# Fitting a minibinder to a curlin repeat protein

A lone tyrosine is the only aromatic residue in this site, a stretch of β-strands otherwise made of small and aliphatic residues. The target is a curlin associated repeat-containing protein from Oceanomicrobium pacificus.

Target sequence: MKKFALTAVLATVIAGGAMAQNVSVVEQFGLGNAQATNQSGATAHGTYWTGSNTAYTGQLGIANISVTNQAGSNTAGTVQIGAFNGSMTNQYGAGNAAATLQVGIAGHQSSTSQVGHGNVSLTTQTD

Starting binder, 63 residues: DPGRPSVSASVVEKDGELRLYIDLVNPDPETRFIAGIQIFLAEFMARAKGVPLRVRIRERESQ

In silico complex, binder last:
């Protein structure tokens, strides 16, 4: 059995993050999946500093939709497996981390908003 | 529903590390798979934040 590359994708994202830059990795498998990722180094305070946003989006299945918006220096991971899952992640500030896992065909919907410093969340939705 | 498999998880950042707590009740292959993805996502967050990850898993049989 070939074990792909998910660990290697993680290592690549972290290595890229050692420079003050935004990093986004998107993996889409299936039919009709859609995603958008928007990343900016500016914070909600209008202060510009050397930060980086890191995002991962993995979609496996049918018609899963994901939107990730990051301003500042934040981390977001989204995994959707199945069908009709929707996710929105909004992060403004520094040190915020969010992860979303949606599994199934029931059409799970998630919205995460983090403003400030050091907020951490994990959302899990299953059928 | 006695005997029903379930998985729940929470994450907190404390003492400079990310802590993932997973509770498995009457675990089956599906709930173990979900726990694996929760661990993957927590590791992604911890590595990206530059902090270590501590994982605590509890398994119970309801009977």
């Amino acid at each position: 059995m070939k074990k792909f590359a998910l660990t290697a994708v993680l290592a690549t994202v972290i290595a890229g993050g050692a420079m003050a830059q935004n990093v986004s990795v998107v993996e889409q498998f299936g039919l009709g999946n859609a995603q958008a990722t928007n990343q900016s180094g500016a914070t909600a305070h209008g202060t510009y500093w050397t930060g980086s946003n890191t995002a991962y989006t993995g979609q496996l299945g049918i018609a899963n939709i994901s939107v990730t918006n990051q301003a500042g220096s934040n981390t977001a991971g989204t995994v959707q497996i199945g069908a009709f899952n929707g996710s929105m992640t909004n992060q403004y500030g520094a040190g915020n981390a969010a992860a979303t896992l949606q599994v199934g065909i029931a059409g799970h919907q998630s919205s995460t908003s983090q403003v400030g410093h050091g907020n951490v969340s994990l959302t899990t939705q299953t059928d | 529903d006695p005997g029903r498999p379930s998985v729940s998880a929470s994450v907190v950042e404390k003492d400079g590390e990310l802590r993932l707590y997973i509770d498995l009740v009457n675990p089956d292959p599906e709930t173990r798979f979900i726990a694996g993805i929760q661990i993957f996502l927590a590791e992604f967050m911890a590595r990206a934040k530059g902090v270590p990850l501590r994982v605590r898993i509890r398994e119970r049989e309801s009977q």

All structures and binding effects described here come from computation, not experiment.

The starting binder lays a helix across the target's strands. Its Phe44 sits beside the target's Tyr56, while Ile37, Leu41 and Met45 cover the neighbouring surface. From the binder's own strands, Val11 and Leu18 meet the target around Val120. Each design below alters the current lead, the best binder so far, and changed residues are always the binder's.

## Phe33Leu

Phe33Leu is predicted to be indistinguishable from the current lead, which stays in place. The helix's Phe33 rests on the target's Ile81, whereas the shorter leucine finds no lasting partner. That contact appears to contribute little.

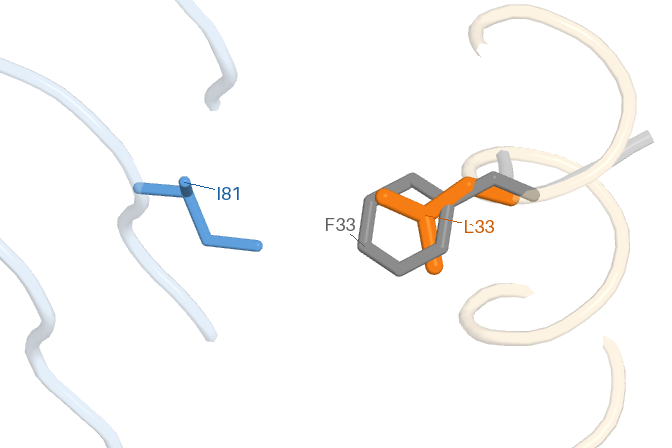
Phe33Leu beside the target's Ile81, with the old side chain gray, the new one orange and target residues blue. The close-ups each come from a single predicted structure, whose polar contacts are dashed; the text follows the consensus of the predictions, so the two can differ.

## Met45Asn

For Met45Asn, predicted affinity is far lower. Methionine covers the target's Ala97, Ala98 and Ala99; with asparagine, the binder cannot be placed reliably. A short polar amide is probably a poor match for this patch, which offers little to replace the hydrogen bonds it makes with water.

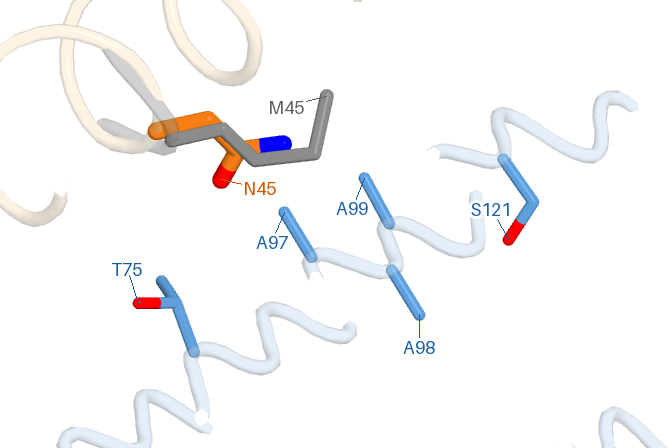
Met45Asn laid onto the earlier design's pose, near the target's Thr75 and Ala97 to Ala99.

## Phe40Trp and Lys49Asn

Together, Phe40Trp and Lys49Asn make the modelled interaction much weaker, and no convincing pose emerges. Phe40 had touched the target's Leu6 and Tyr56, while Lys49 lay against its Ala97 and hydrogen-bonded to its Gly95 backbone. Tryptophan may be too bulky or asparagine too short; the pair cannot tell us which.

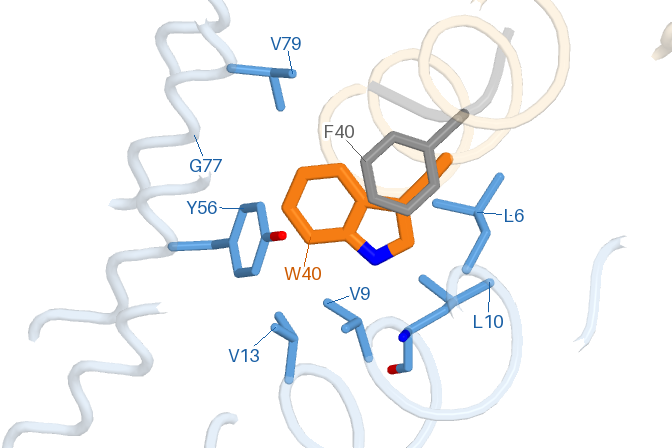
Phe40Trp with target residues including Leu6, Leu10 and Tyr56.

## Met45Leu and Arg56Phe

The bottom line on Met45Leu with Arg56Phe is improved predicted binding, and this becomes the current lead. Leucine keeps methionine's contacts with the target's Ala97 to Ala99 and adds Thr75, plausibly because its branched end spreads well over a shallow surface. Binder position 56, on the third strand, has no stable target contact before or after, but could still share the credit.

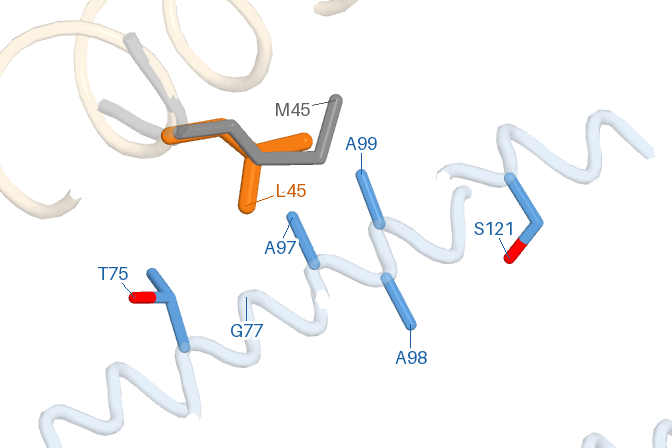
Met45Leu over the target's Thr75 and Ala97 to Ala99.

## Glu43Leu

Glu43Leu is expected to bind more loosely than the current lead. Glutamate touches the target's Leu10, and leucine, although more hydrophobic, does not. The binder's Phe40, Phe44 and Arg47 also lose the target's Leu6, Val13 and Leu10, respectively, suggesting a looser association with its N-terminal segment.

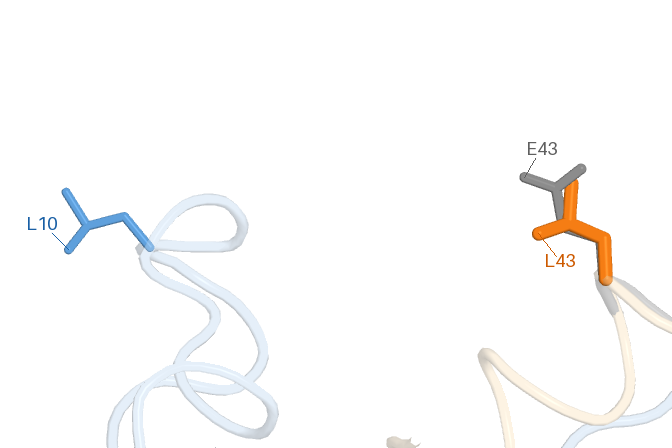
Glu43Leu near the target's Leu10.

## Leu20Gln and Leu45Met

With Leu20Gln and Leu45Met, computed affinity falls steeply and the pose becomes uncertain. Leu20, on the second strand, only grazes the target's Leu122, while Leu45 covers its Thr75 and alanine patch. Because the starting binder docks with Met45, suspicion falls on glutamine, which might disturb the binder's own packing, but neither change is isolated.

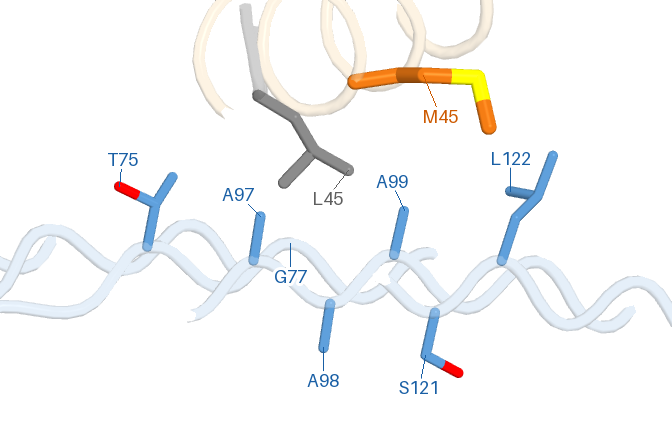
Leu45Met near the target's Thr75, Ala97 to Ala99 and Leu122.

## Asp28Asn and Ser62Ala

Asp28Asn with Ser62Ala makes the predicted interaction stronger, and both are carried forward. These loop positions have no consistent target contact in either form. One change removes a negative charge and the other a hydroxyl, but the contacts do not explain the gain.

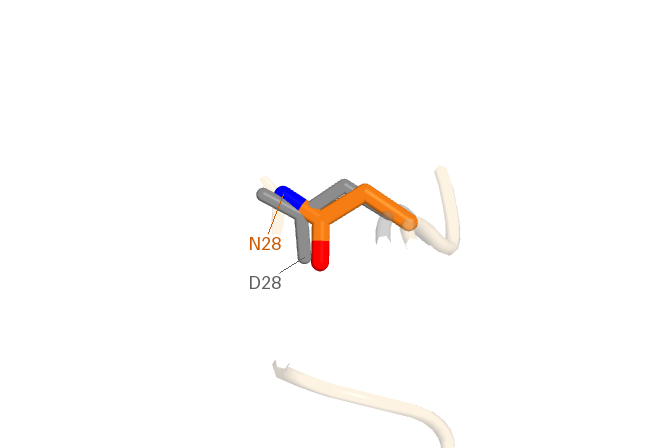
Asp28Asn, with no target residue close enough to draw.

## Val11Ala and Glu43Gln

Val11Ala with Glu43Gln comes out with far poorer predicted binding. Valine spans the target's Val120, Ser121 and Leu122, while alanine reaches only Leu122. Position 43 has no persistent contact in this lead or the variant. The binder's Phe40 and Ala48 also lose the target's Leu6 and Thr54. Reduced strand packing is a plausible cause, though glutamine may contribute.

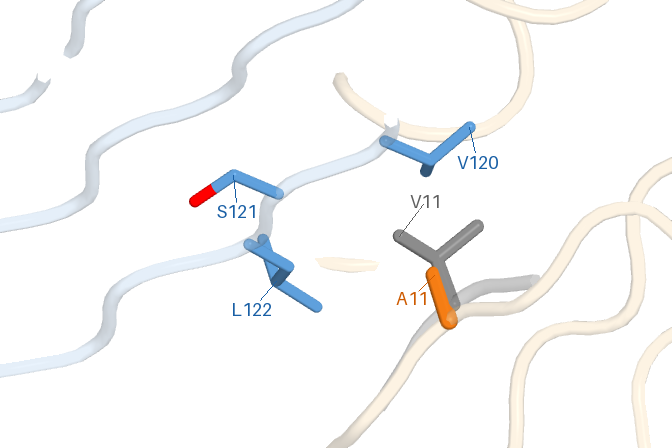
Val11Ala against the target's Val120, Ser121 and Leu122.

## Leu45Val

Leu45Val is flagged as probably far looser than the current lead. Leucine's fit over the target's Thr75 and Ala97 to Ala99 gives way to a complex with no dependable pose. Valine is shorter and less comfortable in a helix, so hydrophobicity alone seems insufficient here.

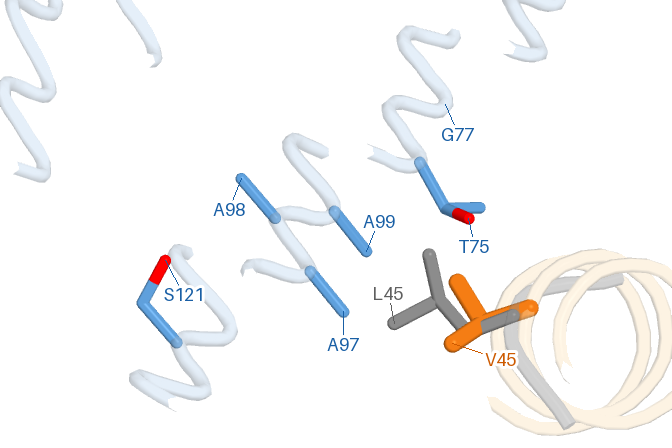
Leu45Val near the target's Thr75 and Ala97 to Ala99.

## Glu13Arg and Gln38Thr

Predicted affinity is much lower for Glu13Arg with Gln38Thr, and the binder's placement is unresolved. Glu13, on the first strand, had brushed the target's Val120, and Gln38 had hydrogen-bonded to its Thr124. Threonine may be too short to keep that bond, but the charge reversal could also matter.

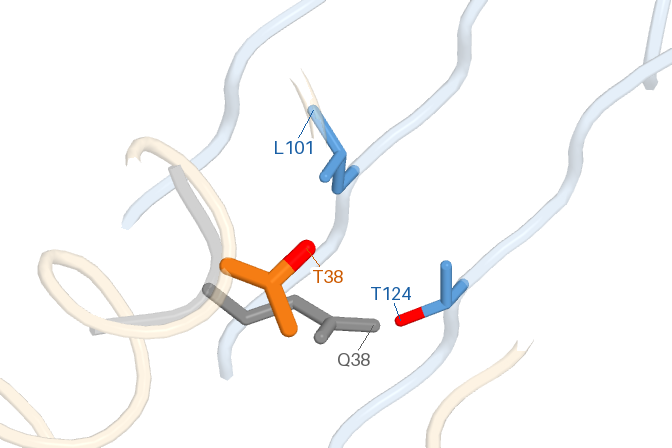
Gln38Thr near the target's Leu101 and Thr124.

## Ile39Arg

Ile39Arg strengthens the modelled interaction and joins the current lead. Neither residue holds a contact with the target, so the interface offers no direct explanation. Arginine may simply suit an outward-facing helix position better, being both more soluble and more helix-friendly.

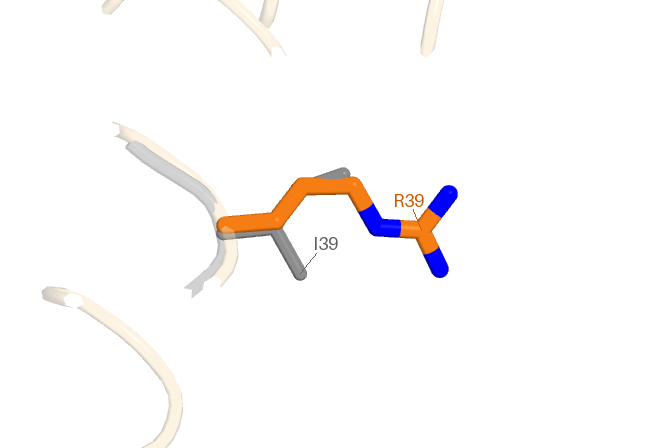
Ile39Arg, with no target residue within drawing range.

## Ala48Gly

The verdict on Ala48Gly is improved predicted binding, so it is kept. Alanine contacts the target's Thr54 and Thr75, whereas glycine just skims Thr75, and the binder's Leu41 loses the target's Leu101. Fewer contacts do not account for a gain. Removing the methyl might let the helix settle differently against the sheet.

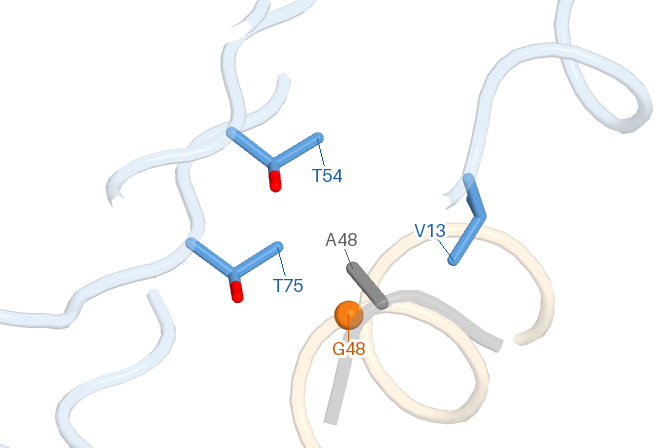
Ala48Gly near the target's Val13, Thr54 and Thr75.

## Phe40Tyr and Arg47Gly

Phe40Tyr with Arg47Gly probably binds more loosely, according to the prediction. Phenylalanine sits against the target's Tyr56, which the new tyrosine hardly reaches. Position 47 makes no regular target contact in either form, but a glycine next to Gly48 could weaken the helix. Either effect may be responsible.

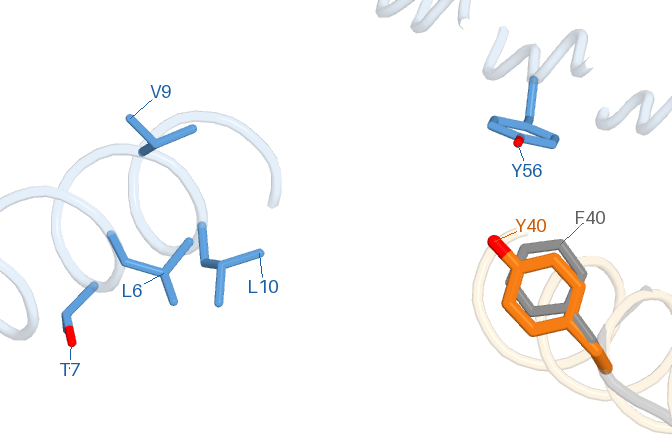
Phe40Tyr with target residues including Leu6, Leu10 and Tyr56.

## Ser10Gly and Val11Ala

For Ser10Gly with Val11Ala, computed affinity is lower. Position 10 stays in marginal contact with the target's Leu122, while Ala11 again gives up its Val120 and Ser121. Two unfavorable designs now share that loss, which points toward valine being useful, although glycine could also loosen the strand.

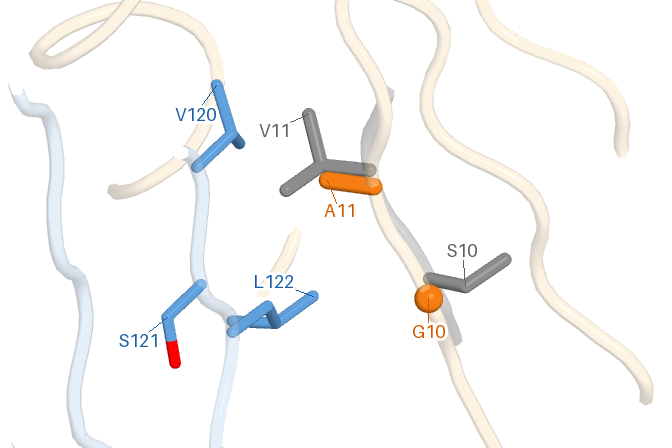
Val11Ala and Ser10Gly beside the target's Val120, Ser121 and Leu122.

## Glu13Ser and Phe44Asp

Relative to the current lead, Glu13Ser with Phe44Asp makes the predicted interaction far weaker, leaving no trustworthy pose. Glu13 only skirts the target's Gly118 and Val120, but Phe44 covers its Thr54 to Tyr56 and Thr75 to Gly77. Trading that broad ring for a charge on an uncharged surface is the likelier cause, though it is not tested alone.

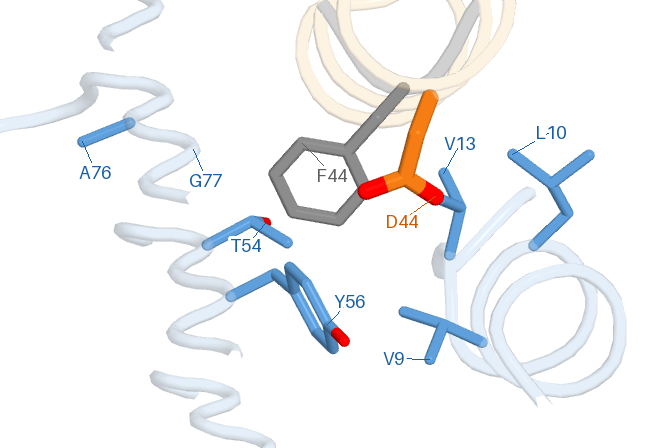
Phe44Asp laid onto the earlier design's pose, near the target's Thr54, Tyr56, Ala76 and Gly77.

## Leu41Val

The bottom line on Leu41Val is much poorer predicted binding. Leucine reaches the target's Gly77, Val79 and Ala99; valine retains only Ala99, and the binder's Phe40 loses the target's Tyr56. Glycine and alanine leave a low spot in the sheet that probably takes leucine's length to fill.

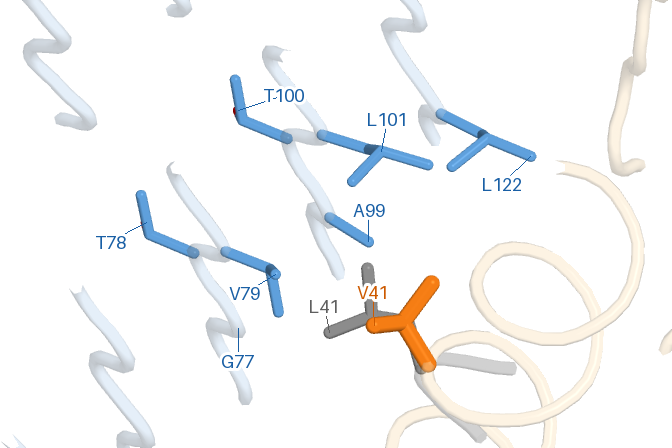
Leu41Val over target residues including Gly77, Val79, Ala99 and Leu101.

## Ile34Val and Gly48Ala

Ile34Val with Gly48Ala is expected to be looser than the current lead. Valine keeps isoleucine's contact with the target's Thr126. Alanine restores packing on its Thr54 and Thr75, and the binder's Leu41 regains the target's Leu101. The result agrees with the earlier preference for Gly48, although the smaller residue at 34 may also carry a cost.

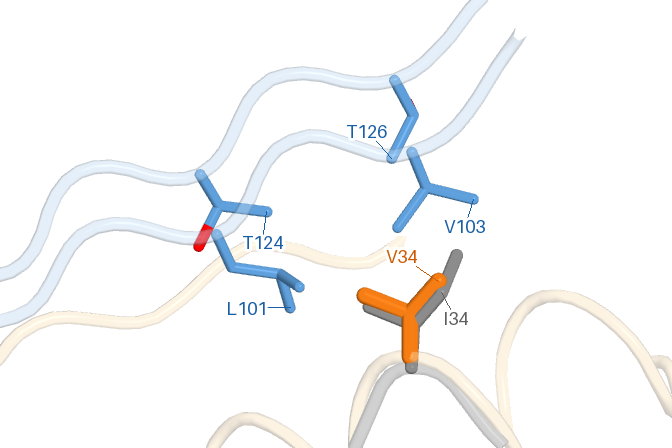
Ile34Val near the target's Leu101, Val103, Thr124 and Thr126.

## Ile37Thr and Arg47Ala

Modelled affinity is lower for Ile37Thr with Arg47Ala. Threonine still meets the target's Val79 and Leu101, and position 47 remains without a firm partner, so the contacts leave the drop unexplained. A hydroxyl may suit those nonpolar neighbours poorly, though both designs that remove Arg47 fare worse.

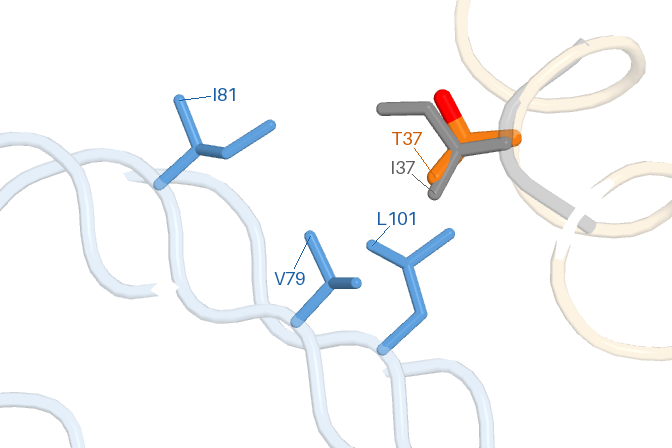
Ile37Thr against the target's Val79, Ile81 and Leu101.

## Leu45Val with Arg39 and Gly48 present

On this lead, Leu45Val again makes the predicted interaction far weaker. This time there is a pose to inspect: valine keeps the target's Thr75 and Ala97 but loses Ala98 and Ala99. The binder's Leu41 picks up the target's Leu101, evidently without compensating. This supports the inference that position 45 needs reach.

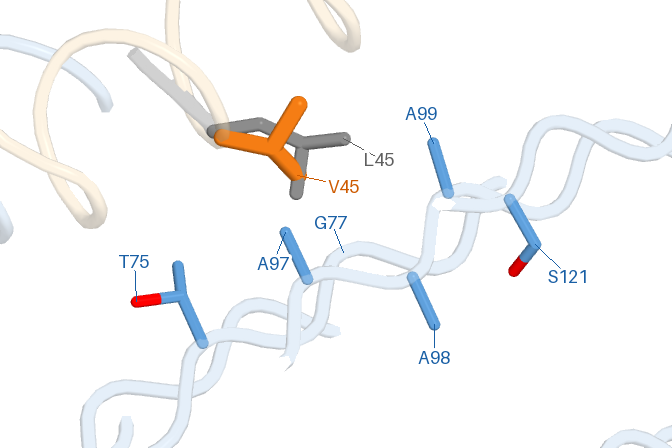
Leu45Val beside the target's Thr75, Gly77 and Ala97 to Ala99.

## The resulting binder

The best design carries Asp28Asn, Ile39Arg, Met45Leu, Ala48Gly, Arg56Phe and Ser62Ala. Its predicted binding is far better than the starting binder's, and its interface is modelled with confidence.

Final sequence: DPGRPSVSASVVEKDGELRLYIDLVNPNPETRFIAGIQRFLAEFLARGKGVPLRVFIREREAQ

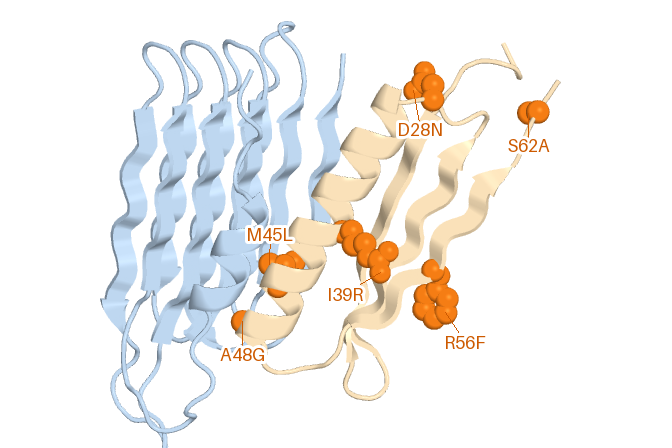
The final complex, with the target pale blue, the binder pale orange and side chains that differ from the start as orange spheres.

## What this target wants

The predictions favor a helix that lays long nonpolar side chains over the target's small residues. The clearest cases are the binder's Leu41, over the target's Gly77, Val79 and Ala99, and Leu45, over its Thr75 and alanine patch. Avoid valine at either position and asparagine at 45. Methionine is workable at 45, and glycine is preferred to alanine at 48.

Paired changes give less certain support for the rest. They favor the binder's Phe40 and Phe44 around the target's Tyr56, Ile37 against its Val79 and Leu101, and Val11 against its Val120 to Leu122. They also suggest keeping Leu20 nonpolar and retaining the long polar Gln38 and Lys49, which hydrogen-bond to the target's Thr124 and Gly95 backbone.

At the margins, binder position 33 accepts leucine, while 39 favors arginine over isoleucine and 43 glutamate over leucine. The predictions thus favor full nonpolar coverage at the centre of the site, without rewarding extra hydrophobicity at these flanking positions.